# Designing a minibinder against a TetR/AcrR family regulator

The target was the TetR/AcrR family transcriptional regulator C-terminal domain-containing protein from Bradyrhizobium elkanii.

Target sequence: MLDRGLRHVFETVKNSVERAGKVSHRRKIGLAIEAHLVALLETSDFTSANIRIYGQLPEQLKKPHRPLRRAYAEYWDQLFIDARRAGEIRADMEVVPLRMFVIGALNWTIEWFRLENRDAVLELARRTETLIFEGVNKP

Starting binder sequence: SSSSSTIRVFVSIALLYLSLAAENRGGEDVSDFFSKFLKHQSDDMDDFEDELSPEDQESVKEFFEKVLELLEAAFEKLKKKKKS

Predicted complex (target, then binder):
Amino acid sequence: MLDRGLRHVFETVKNSVERAGKVSHRRKIGLAIEAHLVALLETSDFTSANIRIYGQLPEQLKKPHRPLRRAYAEYWDQLFIDARRAGEIRADMEVVPLRMFVIGALNWTIEWFRLENRDAVLELARRTETLIFEGVNKP
Amino acid sequence: SSSSSTIRVFVSIALLYLSLAAENRGGEDVSDFFSKFLKHQSDDMDDFEDELSPEDQESVKEFFEKVLELLEAAFEKLKKKKKS
Repeated sequence: MLDRGLRHVFETVKNSVERAGKVSHRRKIGLAIEAHLVALLETSDFTSANIRIYGQLPEQLKKPHRPLRRAYAEYWDQLFIDARRAGEIRADMEVVPLRMFVIGALNWTIEWFRLENRDAVLELARRTETLIFEGVNKP
Repeated sequence: SSSSSTIRVFVSIALLYLSLAAENRGGEDVSDFFSKFLKHQSDDMDDFEDELSPEDQESVKEFFEKVLELLEAAFEKLKKKKKS
């Protein structure tokens, strides 16, 4: 049950990035953010409840779900690694902390984001991508 | 050790999402949104601790501590405005 929602998110993200073909690594990450939000927020309250329930589970009940969660995290790590290697994001970005925060923030939207229309989801994804790639400005 | 660039990205995203969360829920119960944000971050941390080197664990902890520090300061500022 818990794996079905994440598997849907993961497949939606992979399909979106793959369909884009030869695009920049920044664009791949932008598409991944968008696909994650779309898959997360367009599904029923069932998927949202599953995300909330996982964190409440005792350790023994979390273990069966860790392989898929790890696979998804590693997919995101690779997106950031490729972007850094290509010079599309600052070389001093630490991939694992960045990925953990980004995924956590995206999942947090289940608690507050009211999907009015798809344009709102696309705008949130765009603003998130911009902050990741352009938001580190010094006055 | 931690990078100020990565921390600034964390802070920027957290402030955007916190601002939108407050706007969407009328700005009430910011403490509840903050608690739920912490829970989502904590759940991710717990999932991967056994895969992280001690250095990576410290780096991730430092990043989250900095983000939490900035969010707590913003939250306390809002509470003081409501009391005055």

Every structure and outcome here came from a computed prediction, not from an experiment.

## The first two helices and the target's aromatic residues

With Ala21 to Gln and Phe63 to Leu, the binder was predicted to hold the target about as tightly as before. On the first helix, the longer Gln21 kept alanine's contact with target Trp112 and also reached Trp108. On the third, the smaller Leu63 stayed against target Pro97 but let go of Glu94. Gain and loss may have cancelled, and the starting design remained the incumbent, the one to beat.

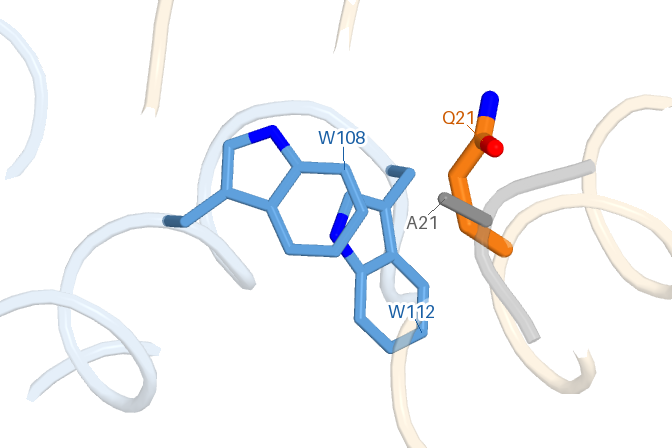
Ala21 to Gln beside target Trp108 and Trp112, with the old side chain gray, the new one orange and the target's residues blue. Throughout, dashed lines are the polar contacts of just the one model drawn; the description keeps to bonds found in a majority of the models.

Next we looked at Phe10 to Leu with Glu51 to Asp. The predicted call was stronger binding. Leu10, on the first helix, kept target Leu98 and Phe101 but gave up Pro97. Asp51, on the second, preserved the salt bridge to target Arg70 and no longer sat near the like charge of Glu74. An easier hydrophobic fit or less repulsion could explain the gain, and both replacements went forward in the new incumbent.

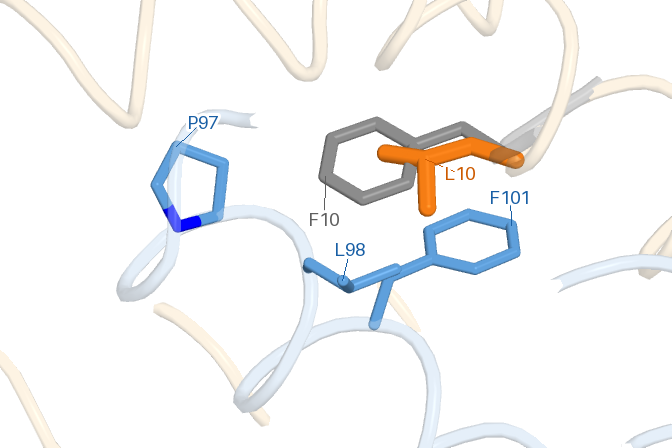
Phe10 to Leu, with target Pro97, Leu98 and Phe101.

We tried Leu16 to Met with Tyr17 to Phe; modelled binding held steady. Midway along the first helix, Met16 traded target Leu124 for Thr128. Phe17 lost tyrosine's hydrogen bond to that threonine but kept all the ring's packing, which suggested that the hydroxyl mattered little. The incumbent stayed.

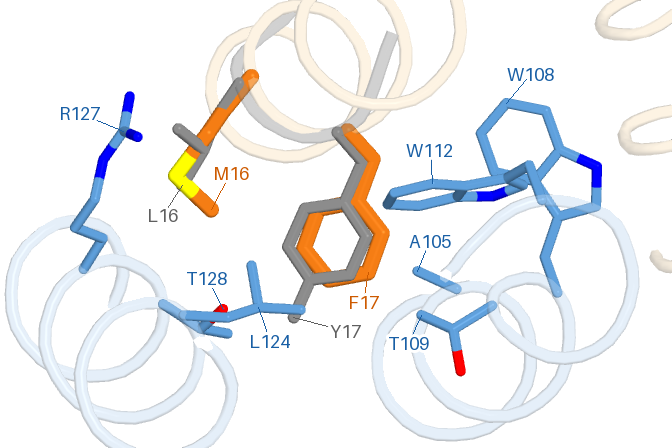
Leu16 to Met and Tyr17 to Phe, with target residues including Trp108, Leu124 and Thr128.

With Leu10 to Trp and Asn24 to Leu, the binder was expected to bind less tightly, and the pair was dropped. Trp10 still met target Phe101 but lost Leu98, while Leu24 added target Phe113 to the existing contact with Trp112. Perhaps the indole was too bulky for its site, though either replacement could have been responsible.

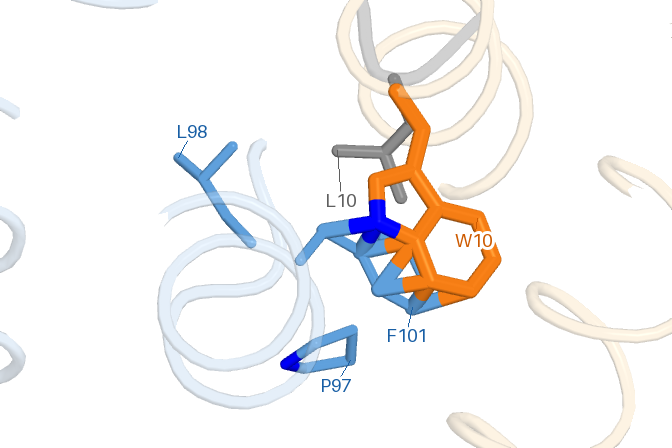
Leu10 to Trp, with target Pro97, Leu98 and Phe101.

Then came His40 to Phe, on the second helix. The prediction was no real change. Histidine had made a hydrogen bond to the backbone of target Gly104. Phenylalanine could not, but it kept target Trp108 and spread across Ile51, Asn107, Ile110 and Glu111. Broader packing may have paid for the missing bond. The incumbent kept histidine.

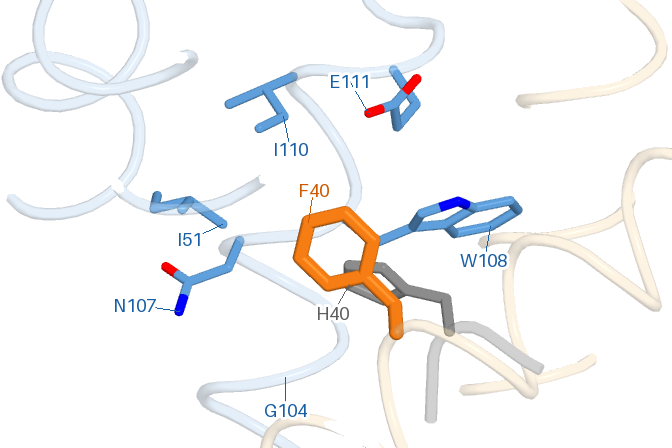
His40 to Phe among target Ile51, Gly104, Asn107, Trp108, Ile110 and Glu111.

We tried Ser5 to Gln; computed binding stayed level, so serine remained. Near the start of the first helix, it had formed hydrogen bonds to target Arg90 and Asp92, whereas glutamine only rested against the arginine. Such bonds at the edge of an interface compete with water, which may be why losing them cost little.

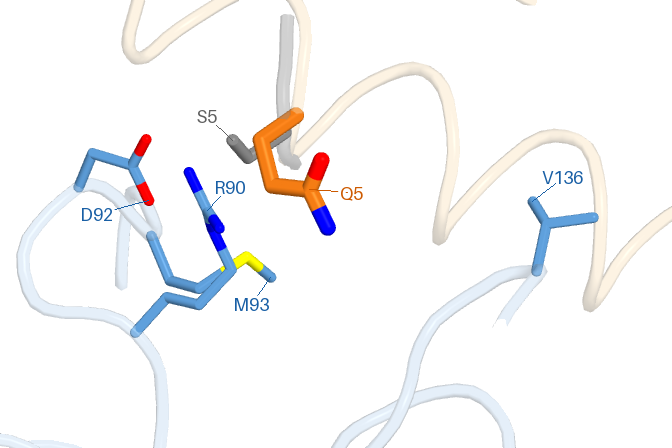
Ser5 to Gln near target Arg90, Asp92, Met93 and Val136.

With Leu18 to Ile, the binder was predicted to grip the target more tightly, and this became the incumbent. Leucine had leaned on target Trp108, yet isoleucine only grazed it. Elsewhere, binder Leu52 gained contact with target Met100, and binder Arg25 came near the like charge of target Arg114. The differently branched side chain may have shifted how the helices settled, but the contacts gave no clear explanation.

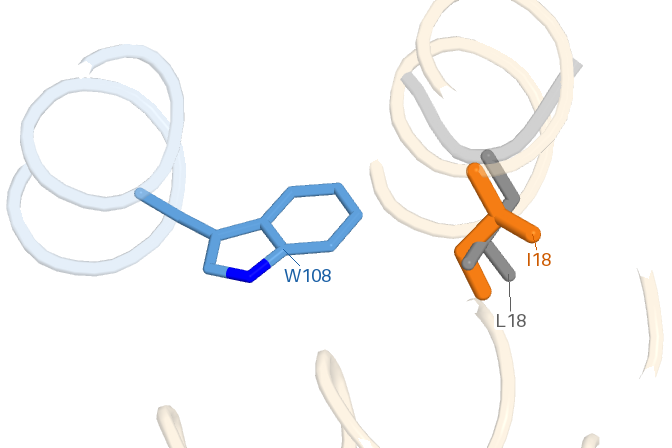
Leu18 to Ile beside target Trp108.

We then looked at Ile13 to Val with Leu16 to Tyr. The predicted call was a tie, and neither was kept. Isoleucine had sat against target Phe101 and Leu131, while the shorter valine made only glancing contacts. Tyr16 kept target Arg127 and Leu131 and added Leu124. This stretch of the first helix seemed to accept hydrophobic side chains of different sizes.

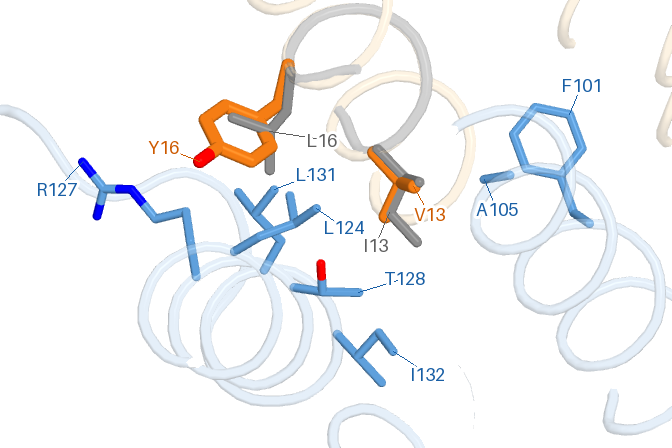
Ile13 to Val and Leu16 to Tyr, with target residues including Phe101, Leu124, Arg127 and Leu131.

We tried His40 to Leu; binding dropped, according to the model, and histidine stayed. Leucine lost the backbone hydrogen bond to target Gly104 and the packing against Gly104 and Asn107, leaving only Trp108. Recall that phenylalanine had given up the same bond without penalty. A plausible reading was that this site needed either the bond or a broad ring, and leucine offered neither.

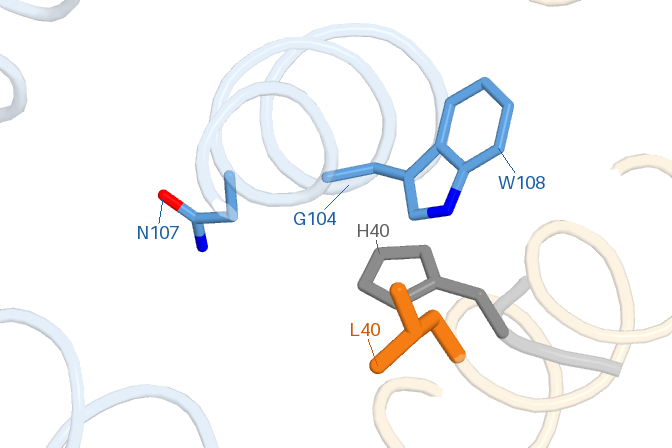
His40 to Leu, with target Gly104, Asn107 and Trp108.

With Val9 to Trp and Leu10 to Ile, the predicted hold on the target weakened, so the incumbent stood. Valine had nestled against target Met93 and Ile132, but tryptophan lay against Glu134 and Gly135 instead. Binder Ser5 and Thr6 also lost hydrogen bonds to target Asp92 and Glu94. Since Ile10 kept leucine's partners, the bulky tryptophan was the likelier cause, though it was never tested alone.

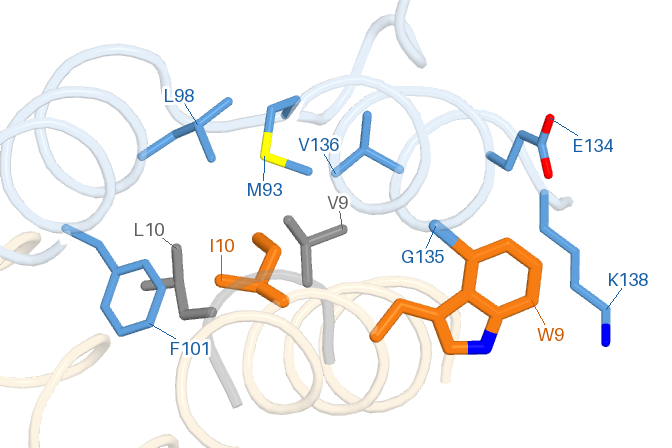
Val9 to Trp and Leu10 to Ile, with target residues including Met93, Leu98, Phe101, Glu134 and Gly135.

## Around target Trp112 and Leu131, and the binder's first loop

We turned to Leu20 to Glu. The prediction was that binding stayed much the same. Glutamate preserved the contact with target Trp112 and added a salt bridge to Arg127. The cost of stripping water from the charges may have offset their attraction, and the replacement was not carried forward.

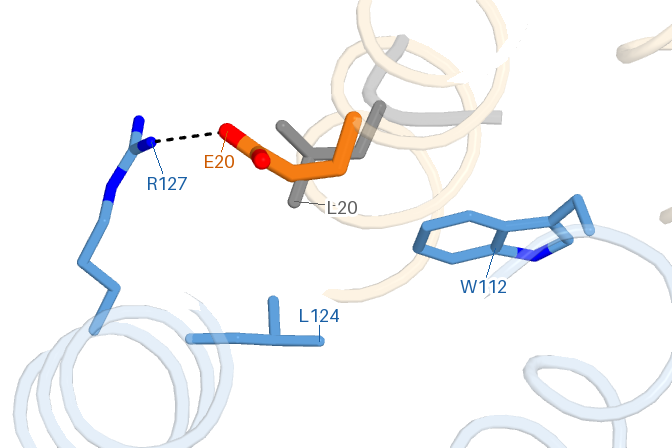
Leu20 to Glu, with target Trp112, Leu124 and Arg127.

We tried Asp29 to Ser; modelled binding hardly moved, and the incumbent remained. This position lay in the loop between the first two helices, where neither side chain made lasting contact with the target, so there was probably little to gain or lose.

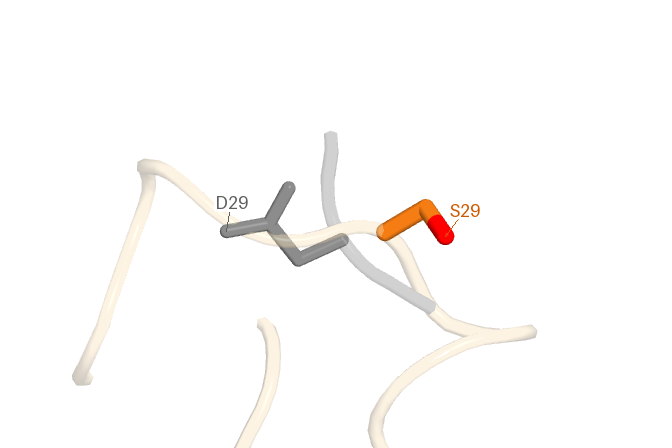
Asp29 to Ser, with no target residue close enough to be drawn.

With Ile13 to Val on its own, the binder was predicted to bind about as tightly. Valine kept target Leu131 but no longer reached Phe101. Other binder residues also covered that ring, which may have made the loss affordable. Isoleucine stayed.

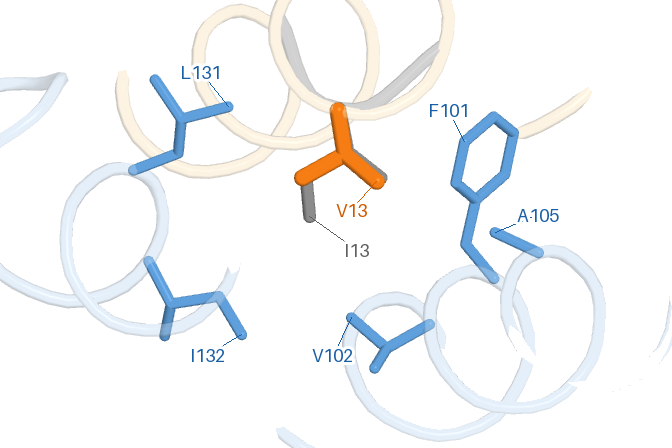
Ile13 to Val among target Phe101, Val102, Ala105, Leu131 and Ile132.

Next we looked at Phe33 to Arg with Asp56 to Arg. The predicted call was weaker binding, and both were discarded. On the second helix, Arg33 still lay against target Trp108; on the third, Arg56 drew back from target Val96. Binder His40 lost its bond to target Gly104 and its contact with Asn107, while binder Asp47 switched its salt bridge from target Lys62 to Arg66. Losing an aromatic ring or adding positive charge may have unsettled the second helix, but the two replacements could not be separated.

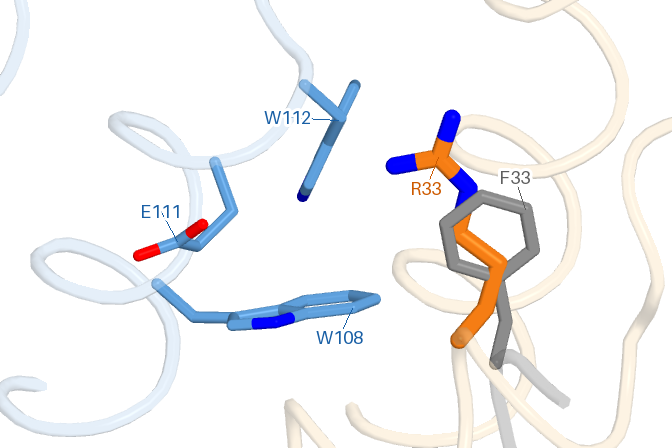
Phe33 to Arg, with target Trp108, Glu111 and Trp112.

We tried Leu20 to Phe with Asp50 to Asn; computed binding held steady, and neither went forward. Phe20 reached beyond target Trp112 to Ala120, Glu123 and Leu124. On the second helix, neutral Asn50 gave up a salt bridge to target Arg66 but also removed a like charge from beside Glu59. These effects may have balanced, or each may have been small.

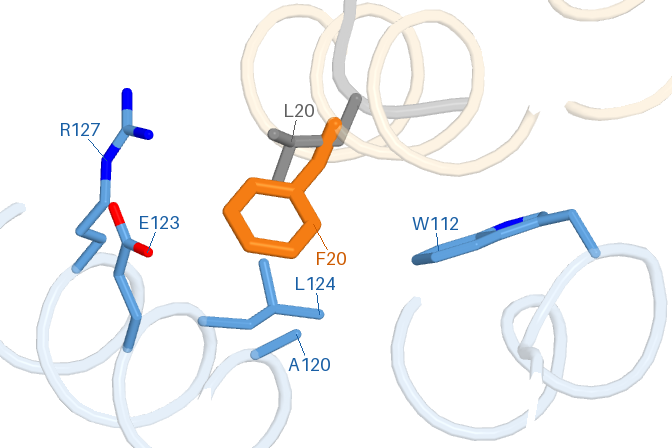
Leu20 to Phe among target Trp112, Ala120, Glu123, Leu124 and Arg127.

With Ser12 to Gly, the binder was expected to hold on about as well. Serine had rested on target Leu131, whereas glycine only brushed Leu131 and Val136. That small side chain apparently contributed little, and the incumbent was unchanged.

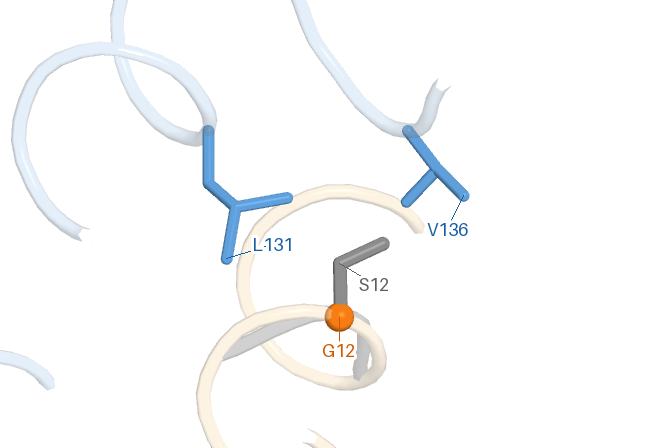
Ser12 to Gly near target Leu131 and Val136.

## The target helix from Met100 to Thr109

Then came Arg8 to Pro with Met45 to Val. The prediction was no appreciable effect. Position 8 lost a faint contact with target Val136, and position 45 merely skimmed target Met100 before and after. Proline usually disturbs a helix, but may have been tolerated this near the start of one. Neither replacement was kept.

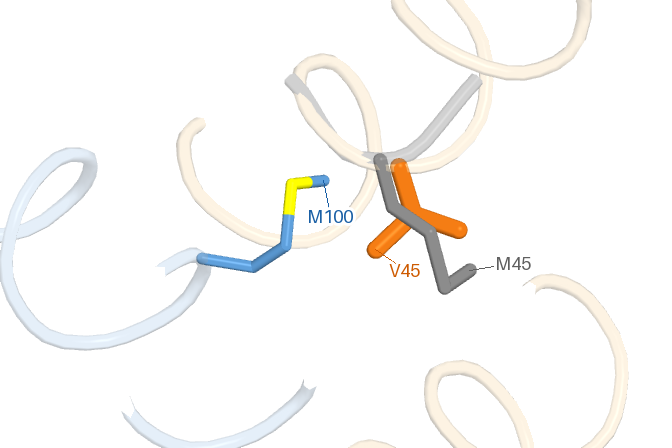
Met45 to Val beside target Met100.

We tried Tyr17 to Phe alone; binding stayed level in the model, leaving the incumbent in place. Again the hydrogen bond to target Thr128 disappeared, while the ring remained among target Ala105, Leu106, Trp108, Thr109 and Leu124. This supported the idea that the hydroxyl was dispensable.

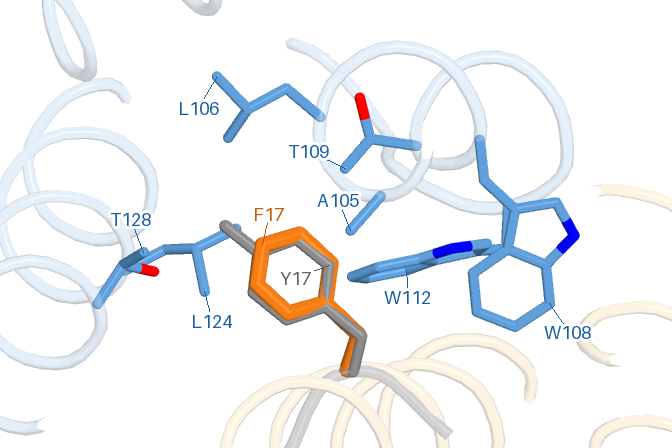
Tyr17 to Phe, with target residues including Ala105, Trp108, Leu124 and Thr128.

With Tyr17 to Phe and Leu68 to Phe, the binder was predicted to bind more tightly, and both entered the incumbent. Phe17 packed as it had on its own. On the third helix, Leu68 had made no persistent contact, whereas Phe68 just reached target Phe101. Because Tyr17 to Phe alone had been neutral, the gain pointed to Phe68, by itself or in combination. So light a touch hardly explained it, and better packing within the binder was another possibility.

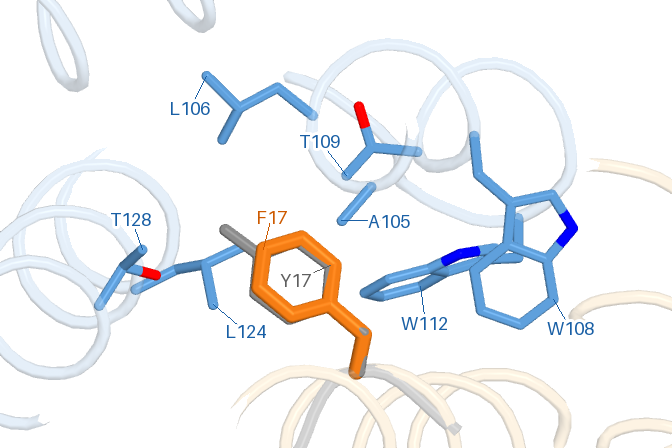
Tyr17 to Phe, with target residues including Leu106, Trp108, Thr109 and Thr128.

## The whole interface

That design was the best overall, and was predicted to be far better than the start. It carried Phe10 to Leu, Tyr17 to Phe, Leu18 to Ile, Glu51 to Asp and Leu68 to Phe.

Final binder sequence: SSSSSTIRVLVSIALLFISLAAENRGGEDVSDFFSKFLKHQSDDMDDFEDDLSPEDQESVKEFFEKVFELLEAAFEKLKKKKKS

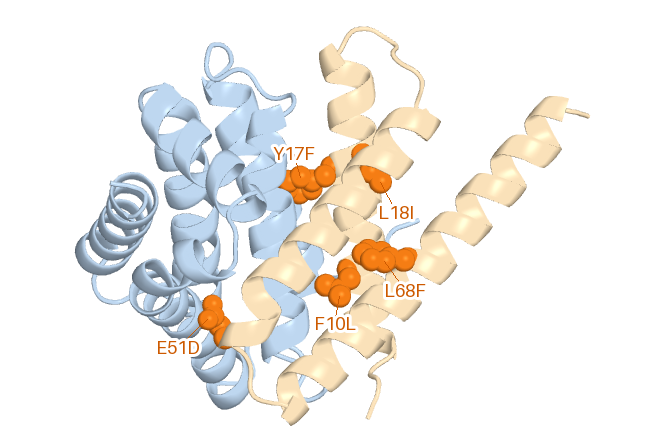
The final complex, with the target pale blue, the binder pale orange and the side chains that differ from the start as orange spheres.

So what did this target want? The predictions favored a hydrophobic face around target Phe101 and Trp108, in a final interface modelled with confidence. On the binder's first helix, that meant compact aliphatic side chains at 9, 10 and 13 and an aromatic ring at 17, with no need for a hydroxyl. Binder Phe33, Phe37, Phe48, Val60 and Phe64 extended that face, although most of these were never varied. The predictions also favored isoleucine at 18 and, alongside Phe17, phenylalanine at 68, both at the very fringe of contact.

At binder position 40, they favored a flat ring, histidine or phenylalanine, over leucine. Further along, binder Asp47, Asp50 and Asp51 complemented the target's basic patch of Lys62, Arg66 and Arg70, though one design lost the charge at 50 with no net predicted cost. Binder positions 5, 12, 16, 20 and 29 tolerated the replacements tried, and extra contacts at 20 brought no predicted gain.

What the predictions disfavored was leucine at 40 and, with the caution that these came in paired replacements, tryptophan at 9 or 10 and arginines at 33 and 56.